The target is a LuxR-type helix-turn-helix domain-containing protein from Alphaproteobacteria. The site is a largely helical surface, where hydrophobic side chains lie among charged ones, bordered by loops.

Target sequence: MTAQFALDESAGLKGQGNSVAGCARWPINLYDVMTPRQLEIMLLLCEGMVNKQIAYELDVSIATIKVHIRNAITRLGAKNRTNAVAIVAANSAIFRNAAG

The binder is a nanobody, starting from this sequence: QVQLQESGGGLVQAGGSLRLSCVASGRTSGYLSEVWFRQAPGKERKFVAAIIARFIYYAESVKGRFTISRDNAKNTVHLQMNSLKPEDTAVYYCHSYSWRDDEDYWGKGTQVTVSS

Computed backbone of the complex, before any changes:
């Protein structure tokens, strides 16, 4: 259990309390699939940031960002970066209201 | 190494407000992500609000009632909690991650109790 960065928000995971046997769990719990670092980067990608912007904001190298994105794509089982962003966006309702 | 200390918790009646603060000391240079979590008795720790880069995120259960903000000059993150409900009763923890240091930091928590 990756509880140190666990984001347990029911709004995006309204399947809580389901009793239907055999139903697919929907949506994917992103925090059980990716490291918190990978999730942070994927959320910034969902906001439309490019690698250089993310590297600047997080104060790390672009190479570091690329490695985390590649690993996140693999961890999500995504086809490519665009697919990974779509998966995260569909499963991250709790992150949709960025006001800043 | 960074140390986090929460403050501002306490007992408040339903409908009331509290302002939590998380002060970082020993701060290194570089970006820190800032997240508030809460843990009710017998429950798992749950996400409340976050500042990641310049973007702000809220749990659905607190959206519209809670506001997270950062005062960089004081190395402080605030959580303004309005329209408090008994279900908001929990220990509130601040958490920071330093990308530069690859280190997680947790505060010791501050108790918030909302009476009906």
């Amino acid at each position: 259990m990756t509880a140190q960065f666990a984001l347990d928000e029911s709004a995006g995971l309204k399947g809580q309390g389901n009793s239907v046997a055999g139903c697919a769990r929907w949506p994917i719990n992103l925090y059980d699939v990716m490291t918190p670092r990978q999730l942070e980067i994927m959320l910034l990608l969902c906001e439309g940031m490019v690698n250089k912007q993310i590297a600047y904001e997080l104060d790390v190298s672009i190479a570091t960002i690329k490695v985390h994105i590649r690993n996140a794509i693999t961890r999500l089982g995504a086809k490519n970066r665009t697919n990974a962003v779509a998966i995260v966006a569909a499963n991250s309702a709790i992150f949709r209201n960025a006001a800043g | 190494q960074v140390q986090l200390q929460e403050s501002g918790g306490g007992l408040v009646q339903a409908g009331g407000s509290l302002r939590l603060s998380c002060v970082a000391s020993g701060r290194t240079s570089g970006y820190l992500s800032e997240v508030w979590f809460r843990q009710a008795p017998g429950k798992e720790r749950k996400f409340v609000a976050a500042i990641i880069a310049r973007f702000i995120y809220y749990a659905e259960s607190v959206k519209g009632r809670f506001t997270i903000s950062r005062d960089n000059a004081k190395n402080t993150v605030h959580l303004q909690m309005n329209s408090l409900k008994p279900e908001d009763t929990a220990v509130y923890y601040c958490h920071s991650y330093s990308w530069r240091d690859d280190e997680d930091y947790w505060g010791k928590g501050t108790q918030v109790t909302v009476s009906s």

Numbering runs sequentially along each chain, without an antibody scheme, and residues belong to the binder unless marked as the target's. All structures and binding effects here come from computation, not measurement.

Initially, CDR2 covers target L44 and E47, while CDR3 lays W99 against target I41 and L58 and pairs D102 and D104 with target R37. Each step mutates the template, meaning the best design so far.

Step 1 combines I56V and Y58N in CDR2 with Y97H in CDR3. Of template and variant, the better predicted binder is the variant. The old CDR2 residues only graze the target; in a shifted pose, V56 and N58 make backbone hydrogen bonds with target N97 and F95. H97 keeps the tyrosine's packing on target R37 and adds a hydrogen bond. These polar links may explain the gain, and all three mutations carry forward.

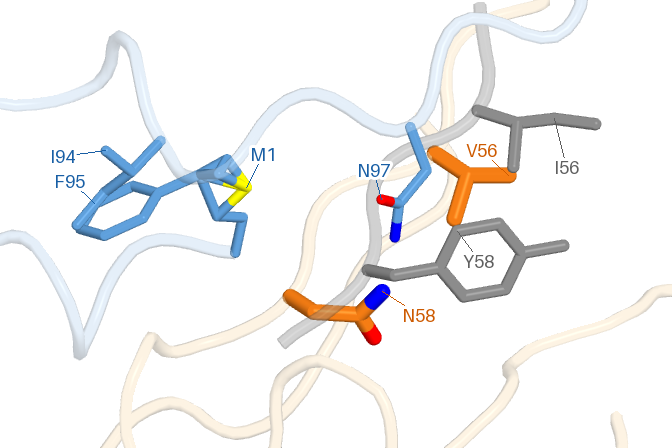
Y58N and I56V near target I94, F95 and N97, with old side chains gray, new ones orange and target residues blue. Throughout, dashed lines are the polar contacts of just the one model drawn; the discussion ignores those that don't recur across predictions.

Step 2 makes L32Y in CDR1. This variant is predicted to bind more strongly than the template and replaces it. Neither side chain holds a steady target contact, so the effect is probably indirect: the pose shifts, bringing F47 and Y57 onto target I94.

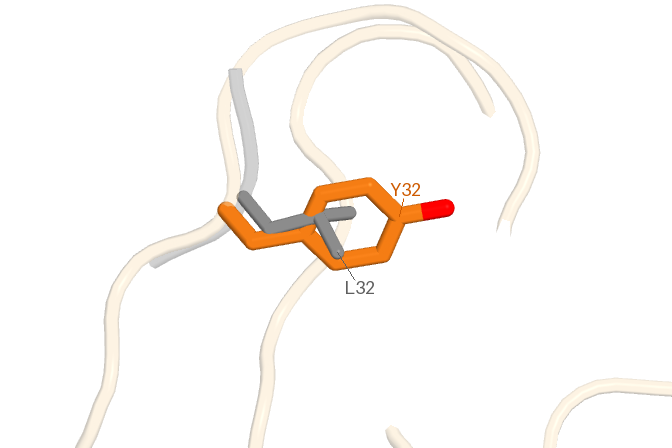
L32Y, with no target residue close enough to draw.

Step 3 makes Y57A in CDR2. Modelled with the target, the variant appears a far weaker binder. Tyrosine packs against target L43, I94 and R96 and hydrogen-bonds to target E47, whereas alanine touches only target I94 and F95. The pose shifts, and I52 and F55 leave target L44. The ring and hydroxyl seem to anchor this version of the loop.

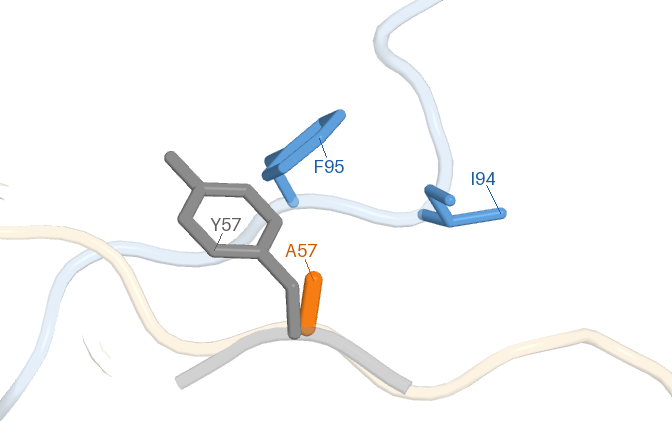
Y57A near target I94 and F95, with the old binder laid onto the new pose.

Step 4 pairs Y57A with D101E in CDR3. The pair is predicted to bind far more weakly than the template. D101 has no steady contact to lose, and the variant cannot be placed reliably. Removing the tyrosine may suffice to explain this.

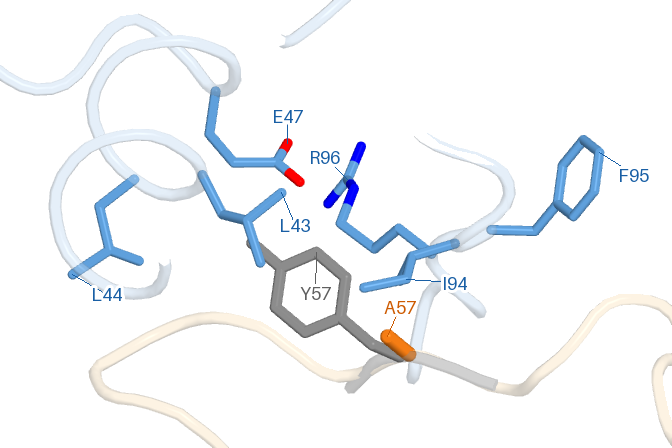
Y57A laid onto the template's pose, near target L43, E47, I94 and R96.

Step 5, F55D in CDR2, leaves the nanobody a much weaker predicted binder. Phenylalanine rests against target L44, E47, M49 and R96; aspartate holds none of them. A negative charge probably suits neither the hydrophobic patch nor the neighbouring glutamate.

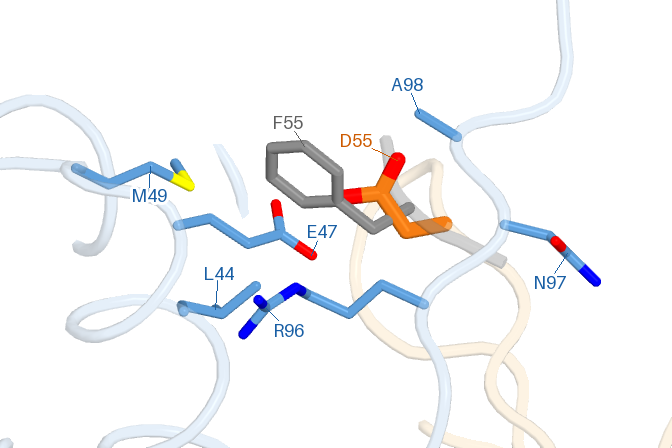
F55D near target L44, E47, M49 and R96.

Step 6 combines I52L and Y57A in CDR2. The variant is expected to bind worse than the template, though the drop is smaller than with Y57A alone. In a shifted pose, leucine keeps target E40 and trades target L44 for L39, and the A53 backbone hydrogen-bonds to target E40. This may partly offset the missing tyrosine.

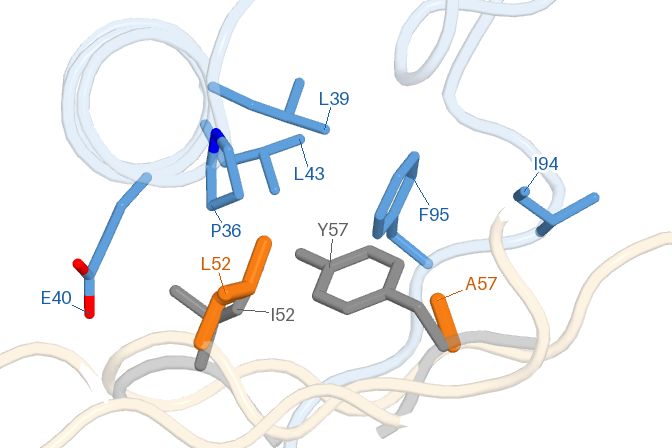
Y57A and I52L near target L39, E40, I94 and F95, with the old binder laid onto the new pose.

Step 7 combines Y31R in CDR1 with I52L, F55Y and Y57A. Between this variant and the template, the prediction favors the variant, and all four mutations carry forward. The pose shifts, and position 31 exchanges packing on target L58 for a hydrogen bond to the target E57 backbone. L52 reaches target F95. Y55 packs on target L43 and hydrogen-bonds to target E47, as Y57 did before. The new tyrosine plausibly inherits the old one's job, though its effect is not separated from that of Y31R.

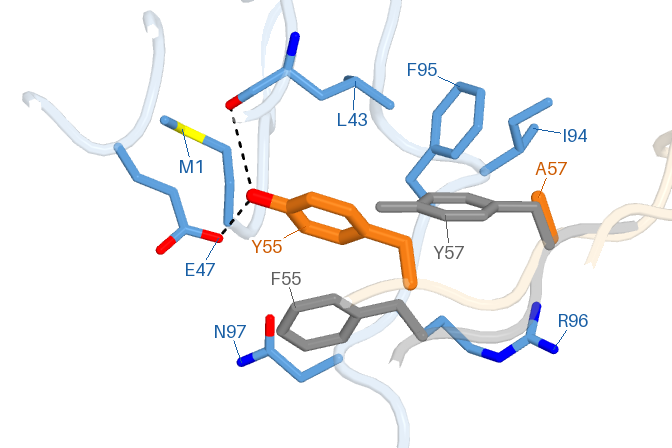
F55Y and Y57A near target L43, E47, I94 and F95, with the old binder laid onto the new pose.

Step 8 makes R31I, Y55A and, in CDR3, E103K. Predicted binding is about the same, and the template stays. I31 packs on target L58 instead of hydrogen-bonding, A55 retains only target F95, and position 103 still just brushes target R37. The contacts do not explain why so little changes, but the result warns against calling Y55 indispensable.

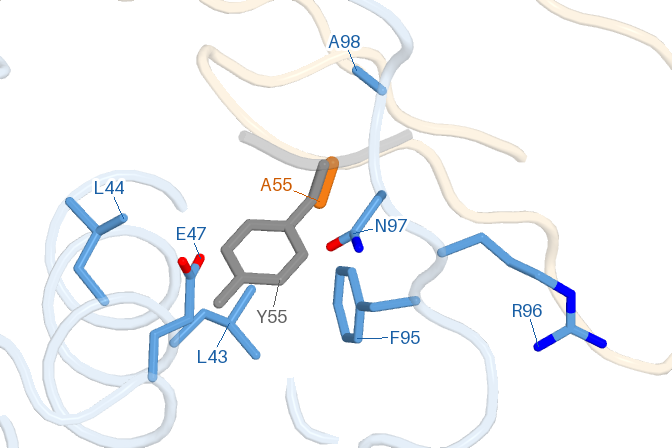
Y55A near target L43, E47 and F95.

Step 9 combines R54Y in CDR2 with W99M and E103D in CDR3. In the model, this variant looks a far weaker binder, with no dependable pose. In the template, R54 forms salt bridges with target E47 and E57, and W99 spreads across target R37, E40, I41 and L58, while E103 is peripheral. Losing the charge, the broad ring or both could be responsible.

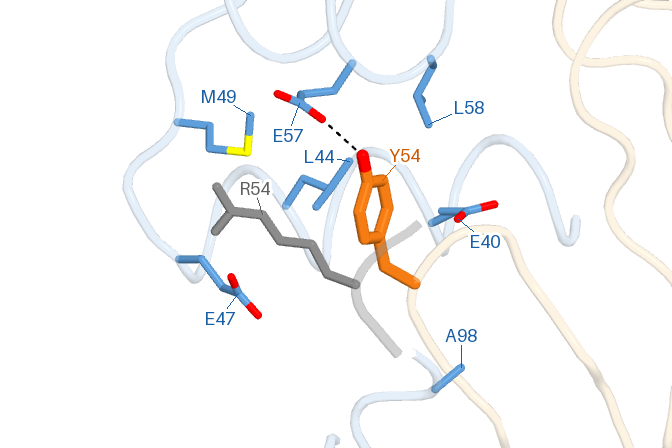
R54Y near target L44, E47, M49 and E57.

Step 10 makes V56I and N58Y, with S98F in CDR3. This design is predicted to bind far more weakly than the template. I56 keeps the valine's contacts, and F98 has no steady partner where serine grazed target R37. Y58, however, loses the asparagine's hydrogen bond to target R96 and scarcely reaches target I94, making it a plausible culprit.

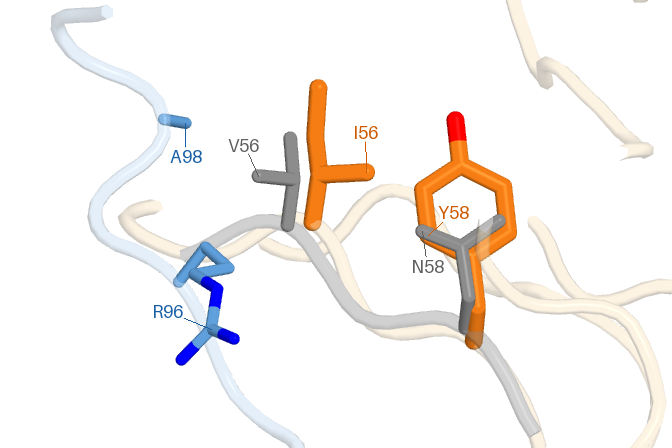
V56I and N58Y near target R96 and A98.

Step 11, S98F alone, makes the nanobody a stronger predicted binder and carries forward. The ring finds no steady contact, but D102 now packs on target R37 and H68, while H97 and W99 lose hydrogen bonds to target E40. The benefit may come from reshaping CDR3. It also points to the CDR2 mutations as the trouble in step 10.

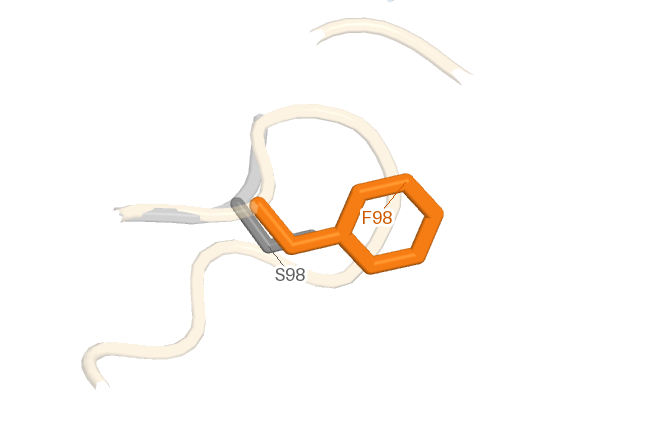
S98F, with no target residue near enough to draw.

Step 12 makes E34T in CDR1. The variant is expected to bind about as well as the template, which stays. Neither residue steadily touches the target, consistent with the lack of effect.

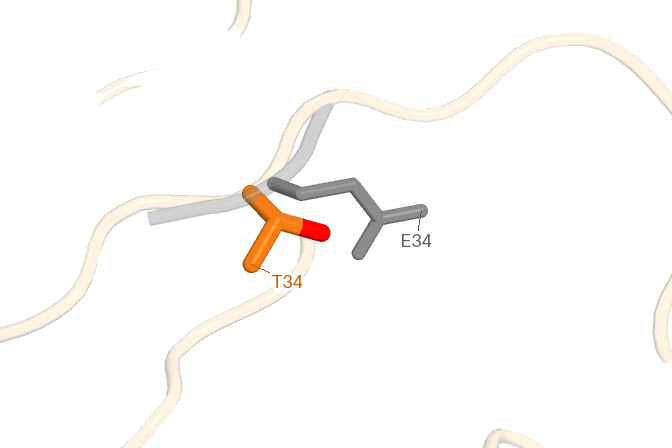
E34T, with no target residue within drawing range.

Step 13 pairs T28I with E34T, both in CDR1. Of the two designs, the variant is the better predicted binder and becomes the template. Neither position has a steady contact before or after, but V35 and H97 settle onto target P36, and H97 regains its hydrogen bond to target E40. Since E34T alone is neutral, T28I or the combination presumably acts indirectly.

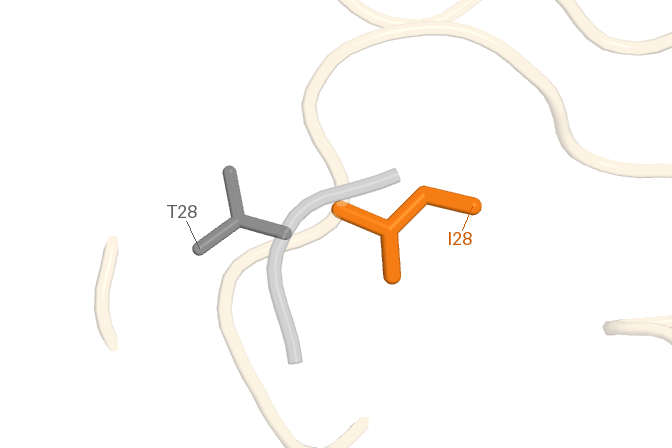
T28I, with no target residue close enough to show.

Step 14 combines N58G in CDR2 with H95F and D104L in CDR3. The variant is computed to be a much weaker binder than the template, and its placement is uncertain. The mutations remove a hydrogen bond to target R96, alter the ring lying on target P36 and abolish a salt bridge with target R37. Their separate costs are unknown.

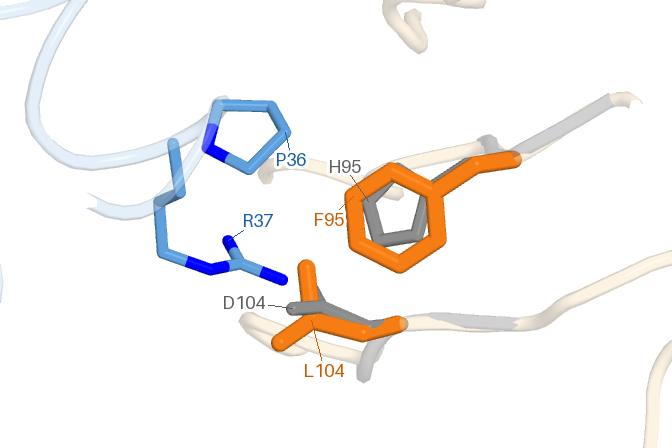
H95F and D104L laid onto the template's pose, near target P36 and R37.

Step 15 makes S33Y in CDR1, A53N in CDR2 and D104Q in CDR3. As modelled, the variant seems a far weaker binder. Y33 and N53 both keep a hydrogen bond to target E40 and add packing, but L52 leaves that residue, and neutral Q104 loses the salt bridge with target R37. Crowding, the lost charge or both may be at fault.

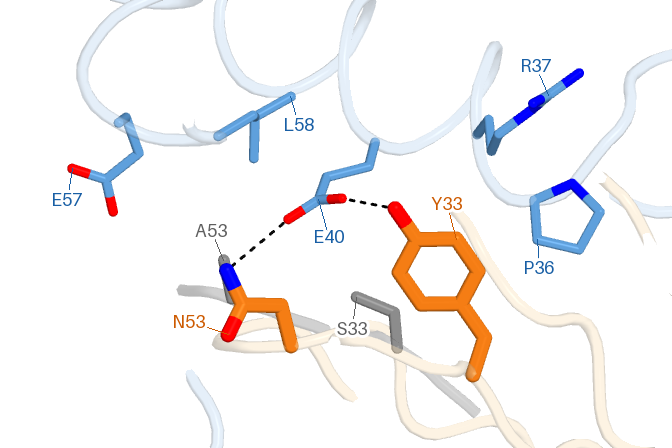
S33Y and A53N near target P36, R37 and E40.

Step 16 makes L52I. This variant is predicted to bind far more weakly than the template. Leucine packs on target E40 and F95; isoleucine, branching nearer the backbone, gives up target F95 for target Y31 and L39, and S33 loses its hydrogen bond to target E40. Isoleucine serves in earlier templates, so the preference probably belongs to the rearranged interface.

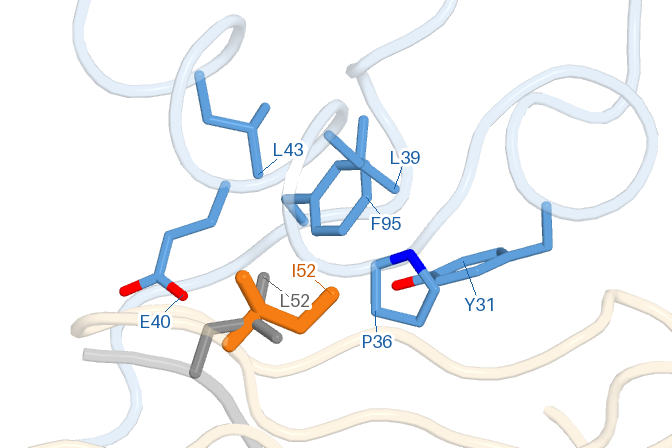
L52I near target Y31, L39, E40 and F95.

Step 17, V56T, leaves an equally good predicted binder, and the template stays. Threonine loses packing on target R96 but keeps the backbone hydrogen bond to it and the contact with target A98. The backbone likely matters more here than side-chain polarity.

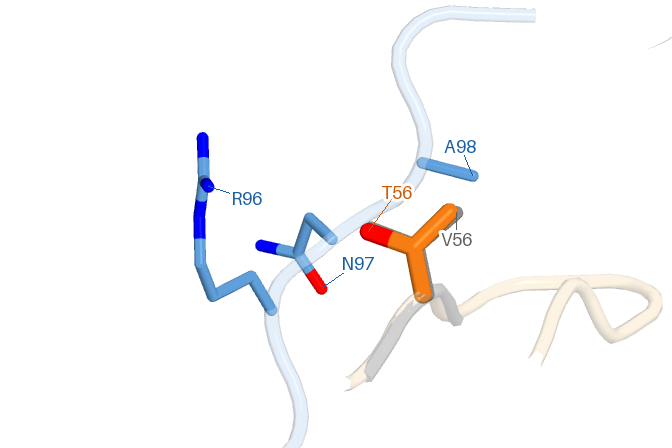
V56T near target R96, N97 and A98.

The best design is the template from step 13, predicted to bind far better than the start, with a confidently modelled interface: QVQLQESGGGLVQAGGSLRLSCVASGRISGRYSTVWFRQAPGKERKFVAAILARYVANAESVKGRFTISRDNAKNTVHLQMNSLKPEDTAVYYCHSHFWRDDEDYWGKGTQVTVSS

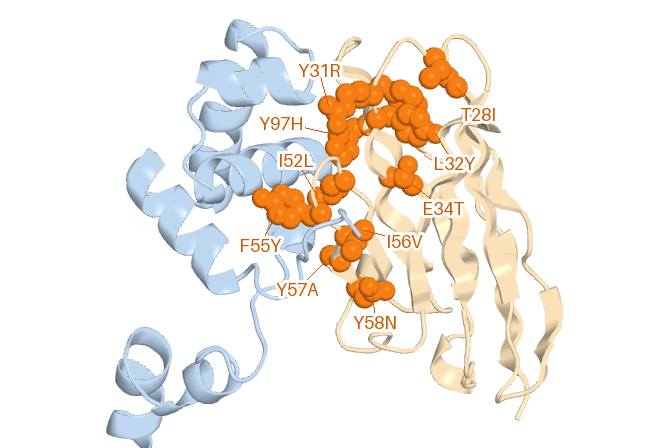
The final complex, with the target pale blue, the binder pale orange and side chains that differ from the start as orange spheres.

The predictions favor a binder that answers this target's charges and covers the hydrophobic surface between them. That means aspartates at 102 and 104 for target R37, arginine at 54 for target E47 and E57, and a broad tryptophan at 99 over target I41 and L58, although these are supported only by contacts and combined mutations. Around target E40, the favored design keeps small residues at 33 and 53 and a hydrogen-bonding histidine at 97.

In CDR2, the predictions favor leucine at 52 against target F95, valine or threonine at 56, and asparagine at 58 for target R96. A tyrosine at 55 or 57 can reach target L43 and E47, though one combination does as well without either. Larger residues at 32 and 98, and probably isoleucine at 28, seem to help without steady side-chain contacts. The changes to avoid are an acid at 55, isoleucine at 52 in the final pose, removal of Y57 without compensating mutations and, less certainly, loss of the charge at 104.